The target is a SixA phosphatase family protein from Echinicola.

Target sequence: MAKYLTLLRHGEAEPAHGFKGDFSRNLSDNGKYRLNRLGAILKERAMFFDISYVSSAQRTQETADIIDNYLSITNKEIKKDLYLADVDIIFDTLRTVSDEINQVILIGHNPGISGALAMLTNDFQINMTPGMMAILELHADSWEVGINRGMGTLKEVIQ

Starting minibinder sequence: MSEARRRYVEEELREIEEQFTPGFVAWLRREFARYARRRGLSYGEGELEFAFVEFALKKIQEF

Predicted starting complex, target first:
């Protein structure tokens, strides 16, 4: 069965107050507004995911919470390792996904999430903006093989 | 560089290392070096770390 990876960058966030405050930054009102609009689109399309992987930062968890109001996600994993993760960490996480899982969403941060998108599609002109969703089809029957450079096709961007 | 500025820089560098992974900090350092080079900026001794801290505070807002 085809493997689909959806990458979602968290919504627009309030400014950090010092480095210590970055982890706890909340979504801005505009960020929440735009994510609710995204959620409505996902609901209209009857979108669903077998599992979500969510960075443990406040802004990524809030993004996941808003999206959860609009669609079905069977399992959710909140992971500290995804906080400001680079491409290697994102890929390591995704390569270990059970092959009985077919629909994955990962909610994370730049620059790593844009790097992951670029590497998978072999298209380095793409940059993810806050609240941007990219839907990829992977050209493999396993996550270990599919999560490699050039193995993904960008099917749709929703924002 | 004043003692107050030195203490500020020391505290902020400690927080950077406590908040972020070594890999992310190294990436911030590379981005700062690239930024400074592209703009022709150079810093006296003691001013480099202050400039890095200020750069990093602005940079993290992007993520």
């Amino acid at each position: 069965m085809a493997k689909y990876l959806t990458l979602l960058r968290h919504g627009e966030a309030e400014p950090a107050h010092g480095f210590k405050g970055d982890f706890s930054r909340n979504l801005s009102d505009n960020g929440k507004y735009r994510l609710n609009r995204l959620g409505a689109i996902l609901k209209e399309r009857a979108m669903f995911f077998d599992i979500s992987y969510v960075s443990s930062a406040q802004r990524t968890q809030e993004t996941a919470d808003i999206i959860d109001n609009y669609l079905s996600i069977t399992n959710k994993e909140i992971k500290k390792d995804l906080y400001l993760a680079d491409v290697d960490i994102i890929f390591d996480t995704l390569r270990t996904v059970s092959d009985e899982i077919n629909q994955v969403i990962l909610i994370g941060h730049n620059p790593g999430i844009s790097g992951a998108l670029a590497m998978l599609t072999n298209d380095f002109q793409i940059n993810m903006t806050p609240g941007m969703m990219a839907i990829l089809e992977l050209h493999a029957d396993s996550w270990e093989v599919g999560i490699n450079r050039g193995m993904g096709t960008l099917k749709e961007v929703i924002q | 560089m004043s003692e107050a500025r030195r203490r500020y820089v020391e505290e902020e560098l400690r927080e950077i290392e406590e908040q972020f992974t070594p890999g992310f900090v190294a990436w911030l350092r590379r981005e700062f070096a690239r930024y400074a080079r592209r703009r022709g900026l150079s810093y006296g001794e003691g001013e480099l770390e202050f400039a890095f801290v200020e750069f990093a505070l602005k940079k993290i807002q992007e993520f």

No binding measurements enter into this account; every structure and every effect described is a computed prediction.

The first mutant, F63M, is disfavored by the calculation. Phe63, the binder's last residue, rests against the target's Leu84, Asn110 and Pro111, while its backbone hydrogen-bonds to His10, Arg59 and His109. With methionine the model cannot place the binder reliably, so there are no new contacts to interpret. A flexible hydrophobic chain appears to be a poor substitute for the ring.

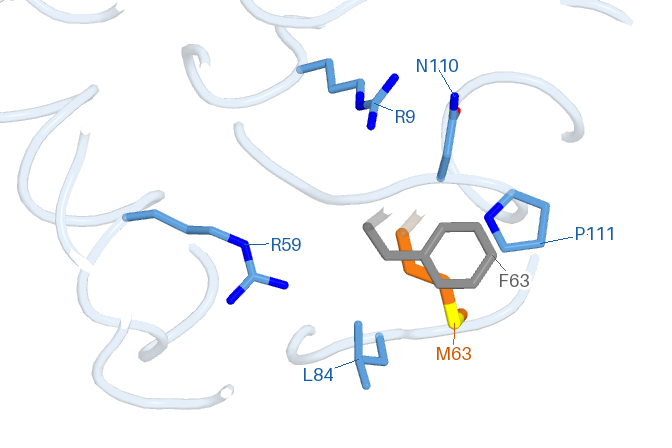
F63M near the target's Arg59, Leu84, Asn110 and Pro111, with the old side chain in gray, the new one in orange and target residues in blue. Here and below, any dashes link polar atoms that lie close in one sampled model; the text counts only contacts that most of the models share.

F20Q is predicted to weaken binding greatly. The binder's Phe20, in the loop after helix 1, lies against the target's Phe19, Tyr83 and Leu84. The glutamine mutant has no dependable modelled position, probably because a polar amide cannot replace an aromatic ring on such a hydrophobic patch.

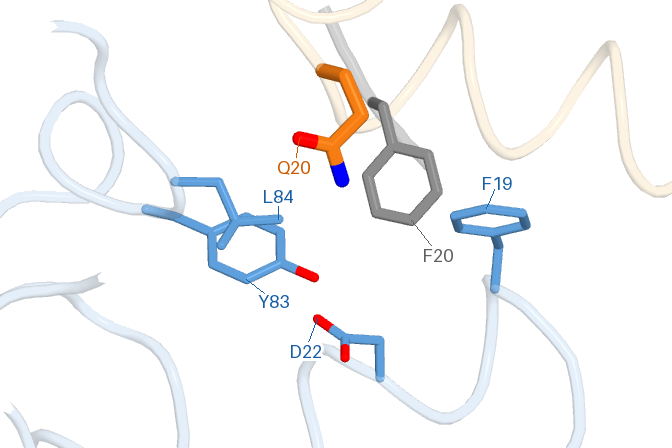
F20Q with the target's Phe19, Asp22, Tyr83 and Leu84.

With A56Q, the design is far less likely to bind, by the model. Ala56, on binder helix 3, meets the target's Phe19 with just a methyl group. The mutant's placement is uncertain, but a longer, polar side chain plausibly has no room beside that ring.

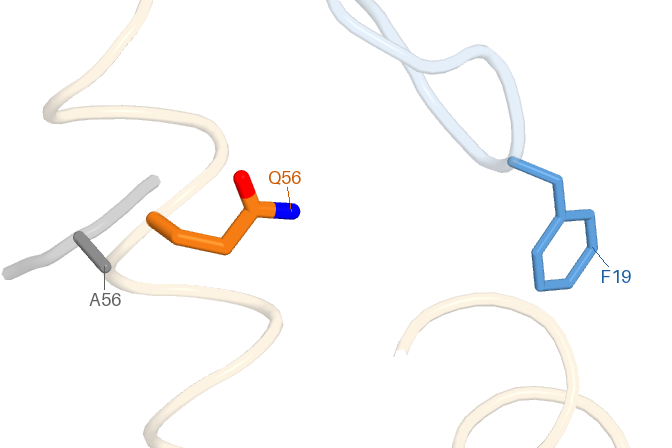
A56Q beside the target's Phe19.

E12Q is favored by the calculation and becomes the baseline. Glu12, on binder helix 1, leans on the target's Phe19, whereas Gln12 only grazes it. Added contact therefore does not explain the gain. The mutation keeps roughly the same shape and removes a negative charge, which may be unwelcome next to a nonpolar ring.

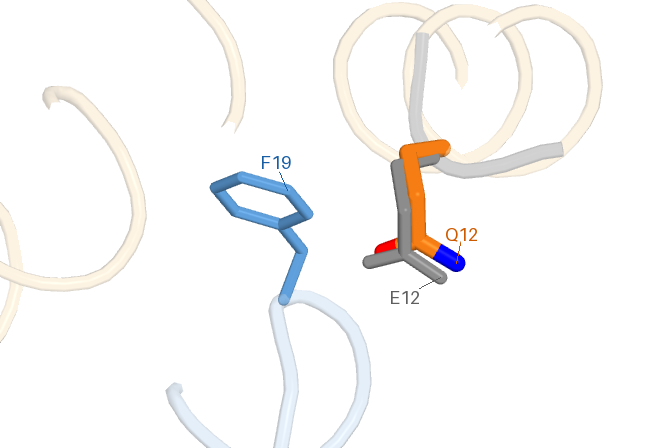
E12Q beside the target's Phe19.

Q61Y is expected to hurt badly. Gln61, near the end of binder helix 3, sits against the target's Pro15 and Ala16 and hydrogen-bonds to the Ala16 backbone, while its own backbone bonds to Arg25. Tyrosine retains only the Pro15 contact. Elsewhere, the binder's Val53 leaves the target's Phe19, and the backbone of binder Phe63 loses its bond to the target's His109. The bulky ring seems to unsettle its neighbors as well as giving up the amide's hydrogen bond.

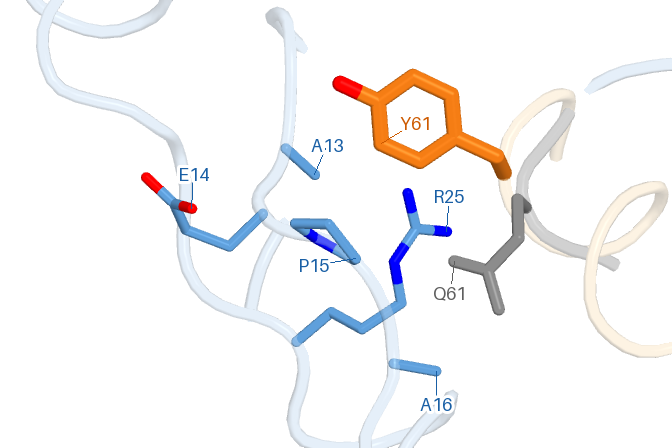
Q61Y with the target's Pro15, Ala16 and Arg25 among the surrounding residues.

Q12M leaves predicted binding essentially unchanged, and the baseline keeps Gln12. Methionine turns a glancing contact with the target's Phe19 into a fuller one, but the binder's Val53 loses touch with the same ring. The two changes may cancel.

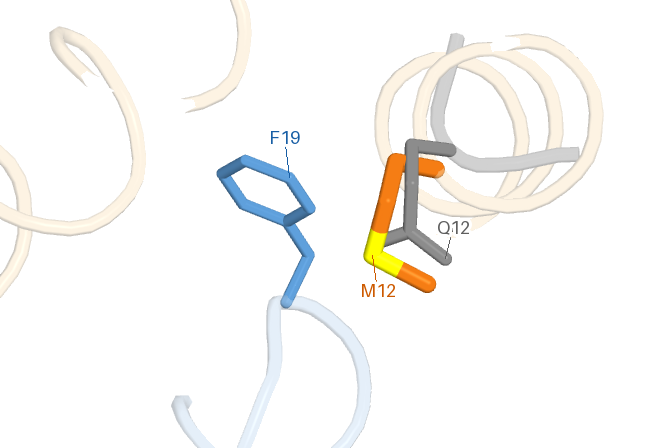
Q12M next to the target's Phe19.

The calculation strongly disfavors Q12V. Glutamine's light touch on the target's Phe19 gives way to a complex too uncertain to analyze. Hydrophobicity alone is an unlikely cause, since methionine is tolerated here. Valine is shorter and branches at its beta carbon, which suits helices poorly and could disturb binder helix 1.

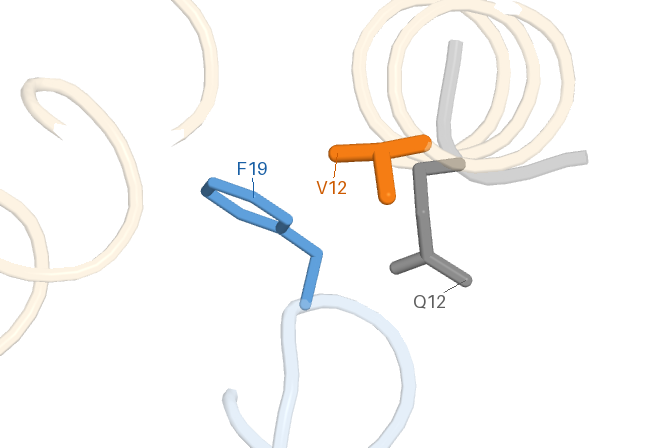
Q12V next to the target's Phe19.

Q61F makes binding much less likely, by the model. No trustworthy arrangement emerges to compare with Gln61's fit against the target's Pro15 and Ala16. Phenylalanine has no side-chain group to bond with the Ala16 backbone, and together with the tyrosine result this suggests that the site is ill-suited to aromatic rings.

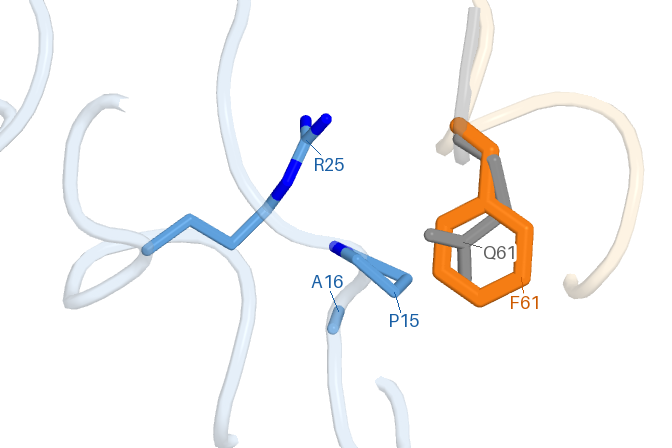
Q61F with the target's Pro15, Ala16 and Arg25.

A56Q, now made on the baseline carrying Gln12, is again predicted to weaken binding sharply. The model once more fails to settle on a placement when the alanine facing the target's Phe19 is enlarged. Removing the charge at binder position 12 does not make glutamine acceptable at 56.

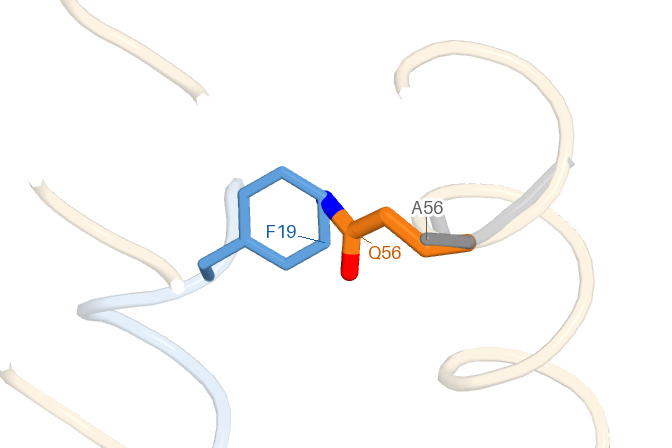
A56Q laid onto the earlier design's pose, beside the target's Phe19.

F63Q is predicted to strengthen binding, and it joins E12Q in the baseline. Gln63 keeps the backbone hydrogen bond to the target's His10 and the contact with Asn110. It gives up phenylalanine's contacts with Leu84 and Pro111 and the backbone bonds to Arg59 and His109, so the contacts do not account for the improvement. One possibility is that a polar side chain is more comfortable at a chain end surrounded by histidine, arginine and asparagine.

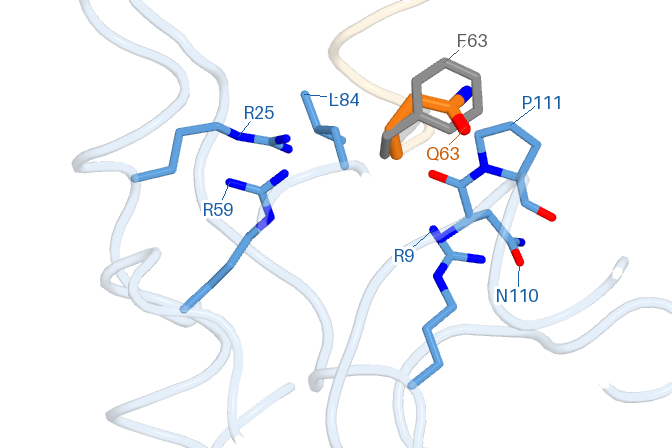
F63Q with the target's Arg9, Arg25, Arg59, Leu84, Asn110 and Pro111.

Q63M is heavily disfavored by the calculation. Methionine keeps glutamine's contacts with the target's His10 and Asn110, reaches Leu84 and Pro111, and restores the backbone bond to Arg59. It thus touches more of the target and still fares worse, which the contacts leave unexplained. Methionine has now lost to both phenylalanine and glutamine at this position.

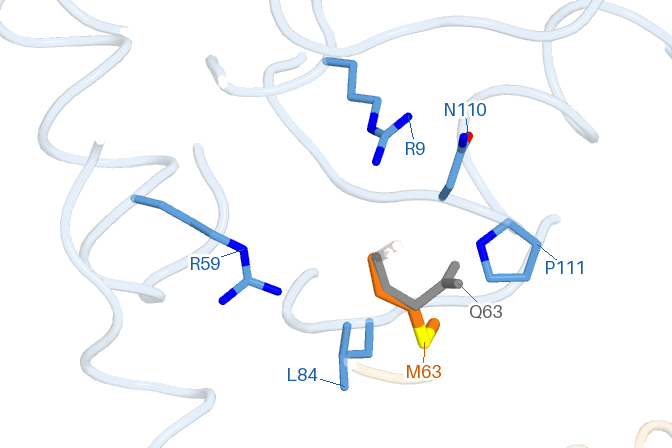
Q63M with the target's Arg9, Arg59, Leu84, Asn110 and Pro111.

L57V is expected to hurt a great deal. Leu57, on binder helix 3, spans the target's Gly18 and Phe19, but the shorter valine reaches only Phe19. The backbone of binder Ile60 also loses its bond to the target's Arg25, and binder Gln61 parts from the target's Pro15. New contacts do not compensate: a salt bridge from binder Glu15 to target Lys20, and binder Gln63 against target Leu84 and Pro111. Leucine's reach probably helps seat the end of this helix.

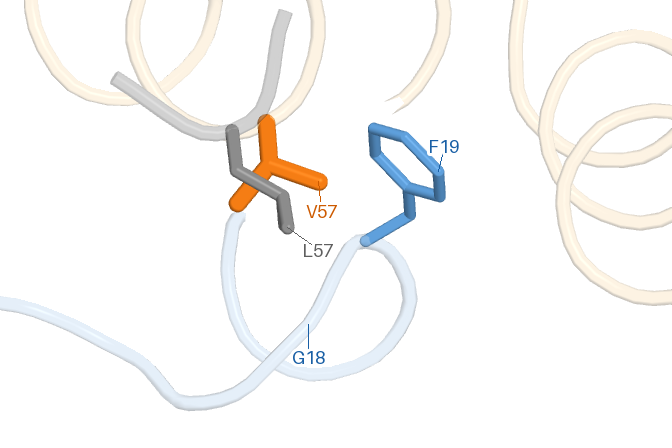
L57V beside the target's Gly18 and Phe19.

For Q61D, the prediction is weaker binding, though the loss is smaller than with either aromatic residue. Aspartate preserves the Pro15 contact and the hydrogen bonds to the target's Ala16 and Arg25, but no longer nestles against Ala16. Keeping the polar interactions may limit the damage, while the shorter reach or added charge may explain why glutamine remains preferable.

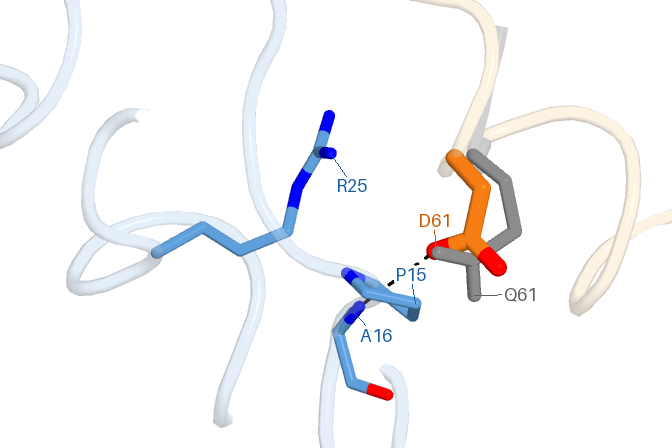
Q61D with the target's Pro15, Ala16 and Arg25.

I16L makes the design more likely to bind, by the model, and is carried forward. On binder helix 1, both isoleucine and leucine lie against the target's Phe19, so the partner is unchanged. Leucine has the same size but branches farther from the backbone, which may favor the helix or give a closer fit to the ring.

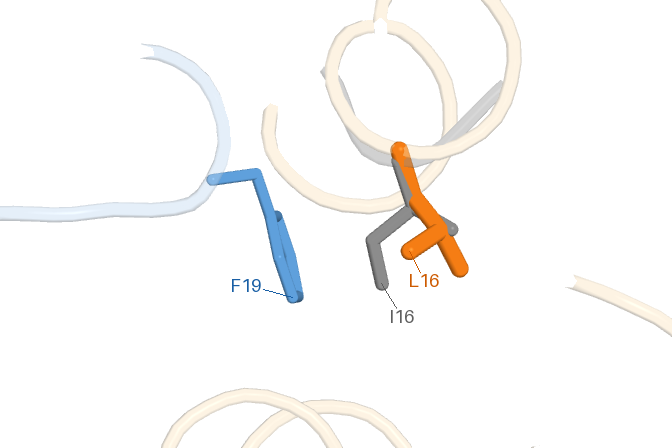
I16L beside the target's Phe19.

Q19A is expected to help, and it too enters the baseline. The binder's Gln19, at the end of helix 1, contacts the target's Phe19 and Lys20 and, in the preceding baseline, hydrogen-bonds to Tyr83. Alanine keeps the Phe19 and Lys20 contacts without that bond, which appears dispensable. A small, helix-friendly residue may supply the useful contact without the cost of immobilizing a long polar side chain.

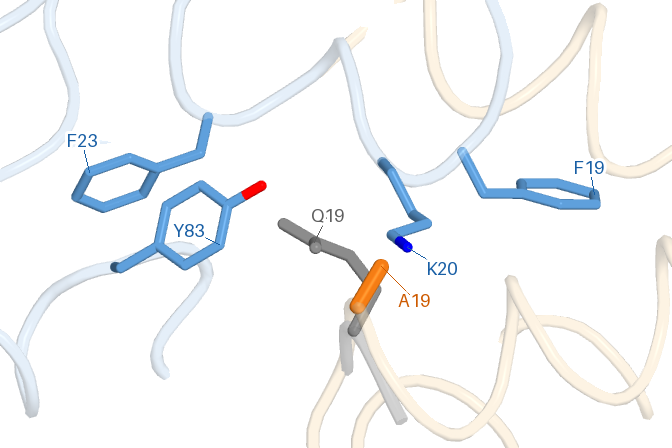
Q19A with the target's Phe19, Lys20, Phe23 and Tyr83.

L16W brings a large drop in predicted binding strength. Tryptophan still meets the target's Phe19, but the surrounding interface shifts. The binder's Glu15, Phe20 and Ala56 lose their contacts with the target's Lys20, Asp22 and Phe19, respectively, while binder Phe24 gains target Pro111 and binder Ile60 gains target Asp22. The indole is probably too large for a space that leucine fills well.

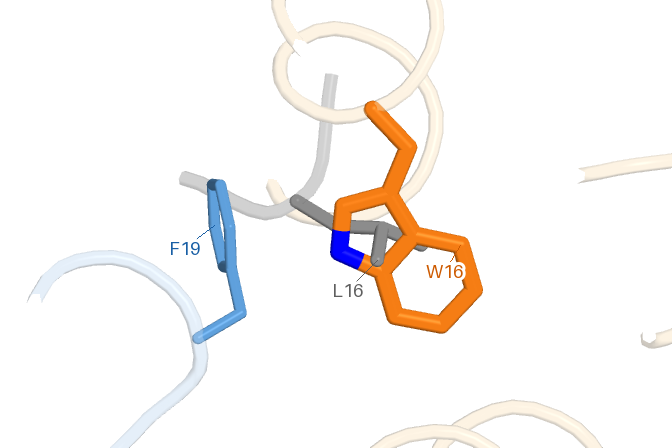
L16W beside the target's Phe19.

The calculation disfavors F24V. Phe24, on binder helix 2, touches the target's Leu84, as does valine. Farther away, binder Ile60 picks up a contact with the target's Asp22 but loses its backbone bond to Arg25. The larger ring may cover Leu84 more fully or help hold the binder's helices in position.

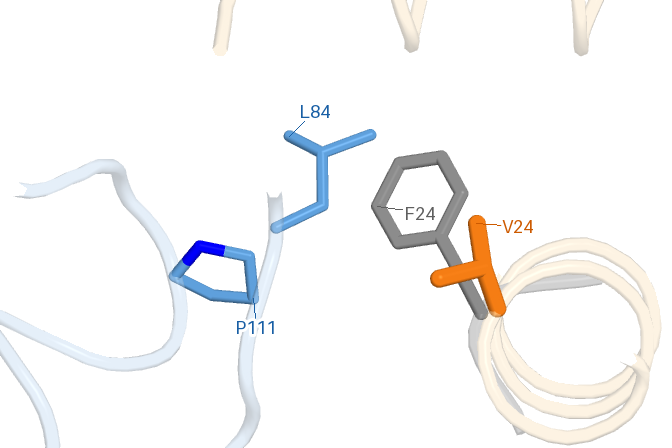
F24V with the target's Leu84 and Pro111.

With A56R, binding is predicted to be far weaker. Replacing the alanine that faces the target's Phe19 again leaves the model without a reliable complex. Arginine, like glutamine, is both long and polar, so crowding and the burial of polar atoms are both plausible causes.

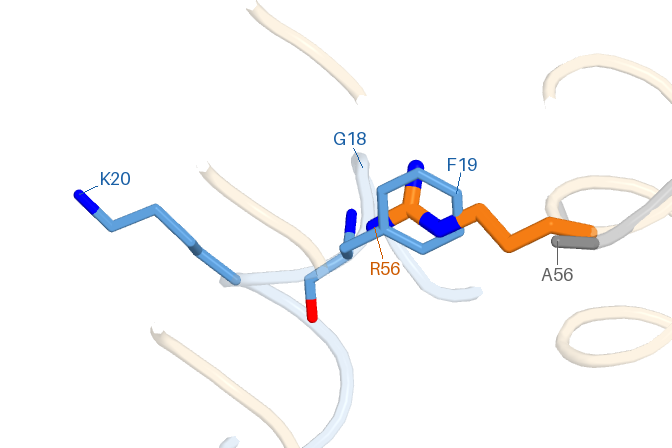
A56R laid onto the earlier design's pose, with the target's Gly18, Phe19 and Lys20.

F20I is less likely to bind than the baseline, by the model. Here the binder's Phe20 bridges the target's Phe19, Asp22, Tyr83 and Leu84, while isoleucine holds only Leu84. New contacts from binder Phe24 to target Pro111 and from binder Ile60 to target Asp22 do not make up the difference. Isoleucine's penalty is milder than glutamine's was on the starting design, suggesting that hydrophobic character matters but spanning the patch takes a broad ring.

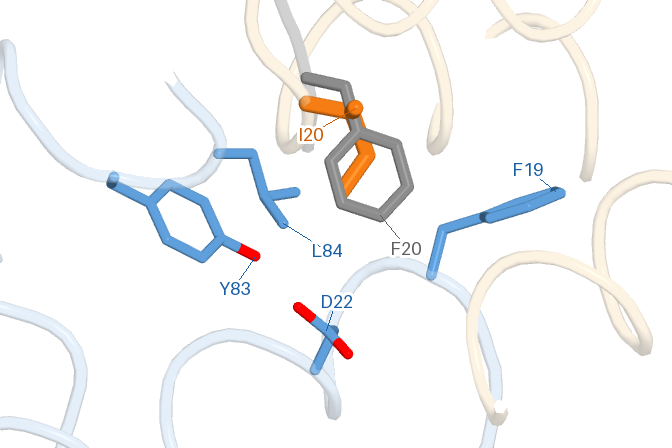
F20I with the target's Phe19, Asp22, Tyr83 and Leu84.

The best design overall is E12Q+I16L+Q19A+F63Q. The calculation favors it by a wide margin over the starting design and models its interface with confidence.

Final sequence: MSEARRRYVEEQLRELEEAFTPGFVAWLRREFARYARRRGLSYGEGELEFAFVEFALKKIQEQ

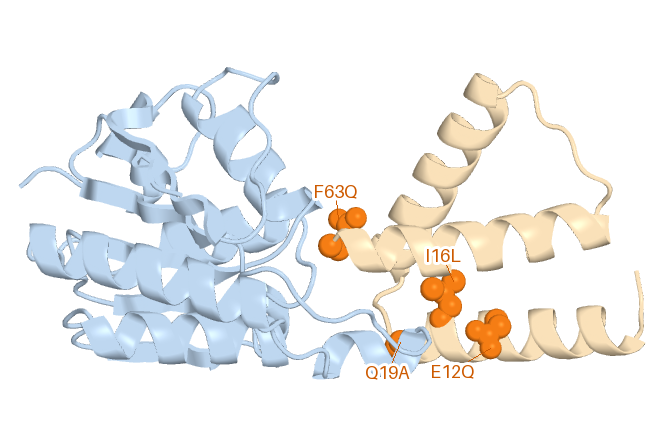
The final complex, with the target in pale blue, the binder in pale orange and the side chains that differ from the start as orange spheres.

The predictions favor a binder that surrounds the target's Phe19 with closely fitted nonpolar side chains, supplied here by Leu16, Ala19, Phe20, Ala56, Leu57 and Ile60. Each mutated site has its own preference: leucine at 16, alanine at 19 and 56, and leucine at 57 to reach the target's Gly18. Binder position 20 does best with an aromatic ring extending to the target's Tyr83 and Leu84, and position 24 prefers phenylalanine to valine against Leu84. At the edge, position 12 favors an uncharged, unbranched residue such as glutamine or methionine. The binder's Trp27 contacts the target's Pro111, but neither it nor Ile60 is tested by mutation.

At the binder's C-terminal end, the predictions favor polar side chains: glutamine at 61 to bond with the target's Ala16 backbone, and glutamine at 63 beside the target's Asn110. In the final model, the backbones of binder residues 60 to 63 also hydrogen-bond to the target's Arg25, Arg9 and His10.

The calculation argues against tryptophan at binder position 16, long polar residues at 56, valine at 12, 24 or 57, glutamine or isoleucine at 20, aromatic rings or aspartate at 61, and methionine at 63. Extra contacts alone are a poor guide, since several favored mutations give some up.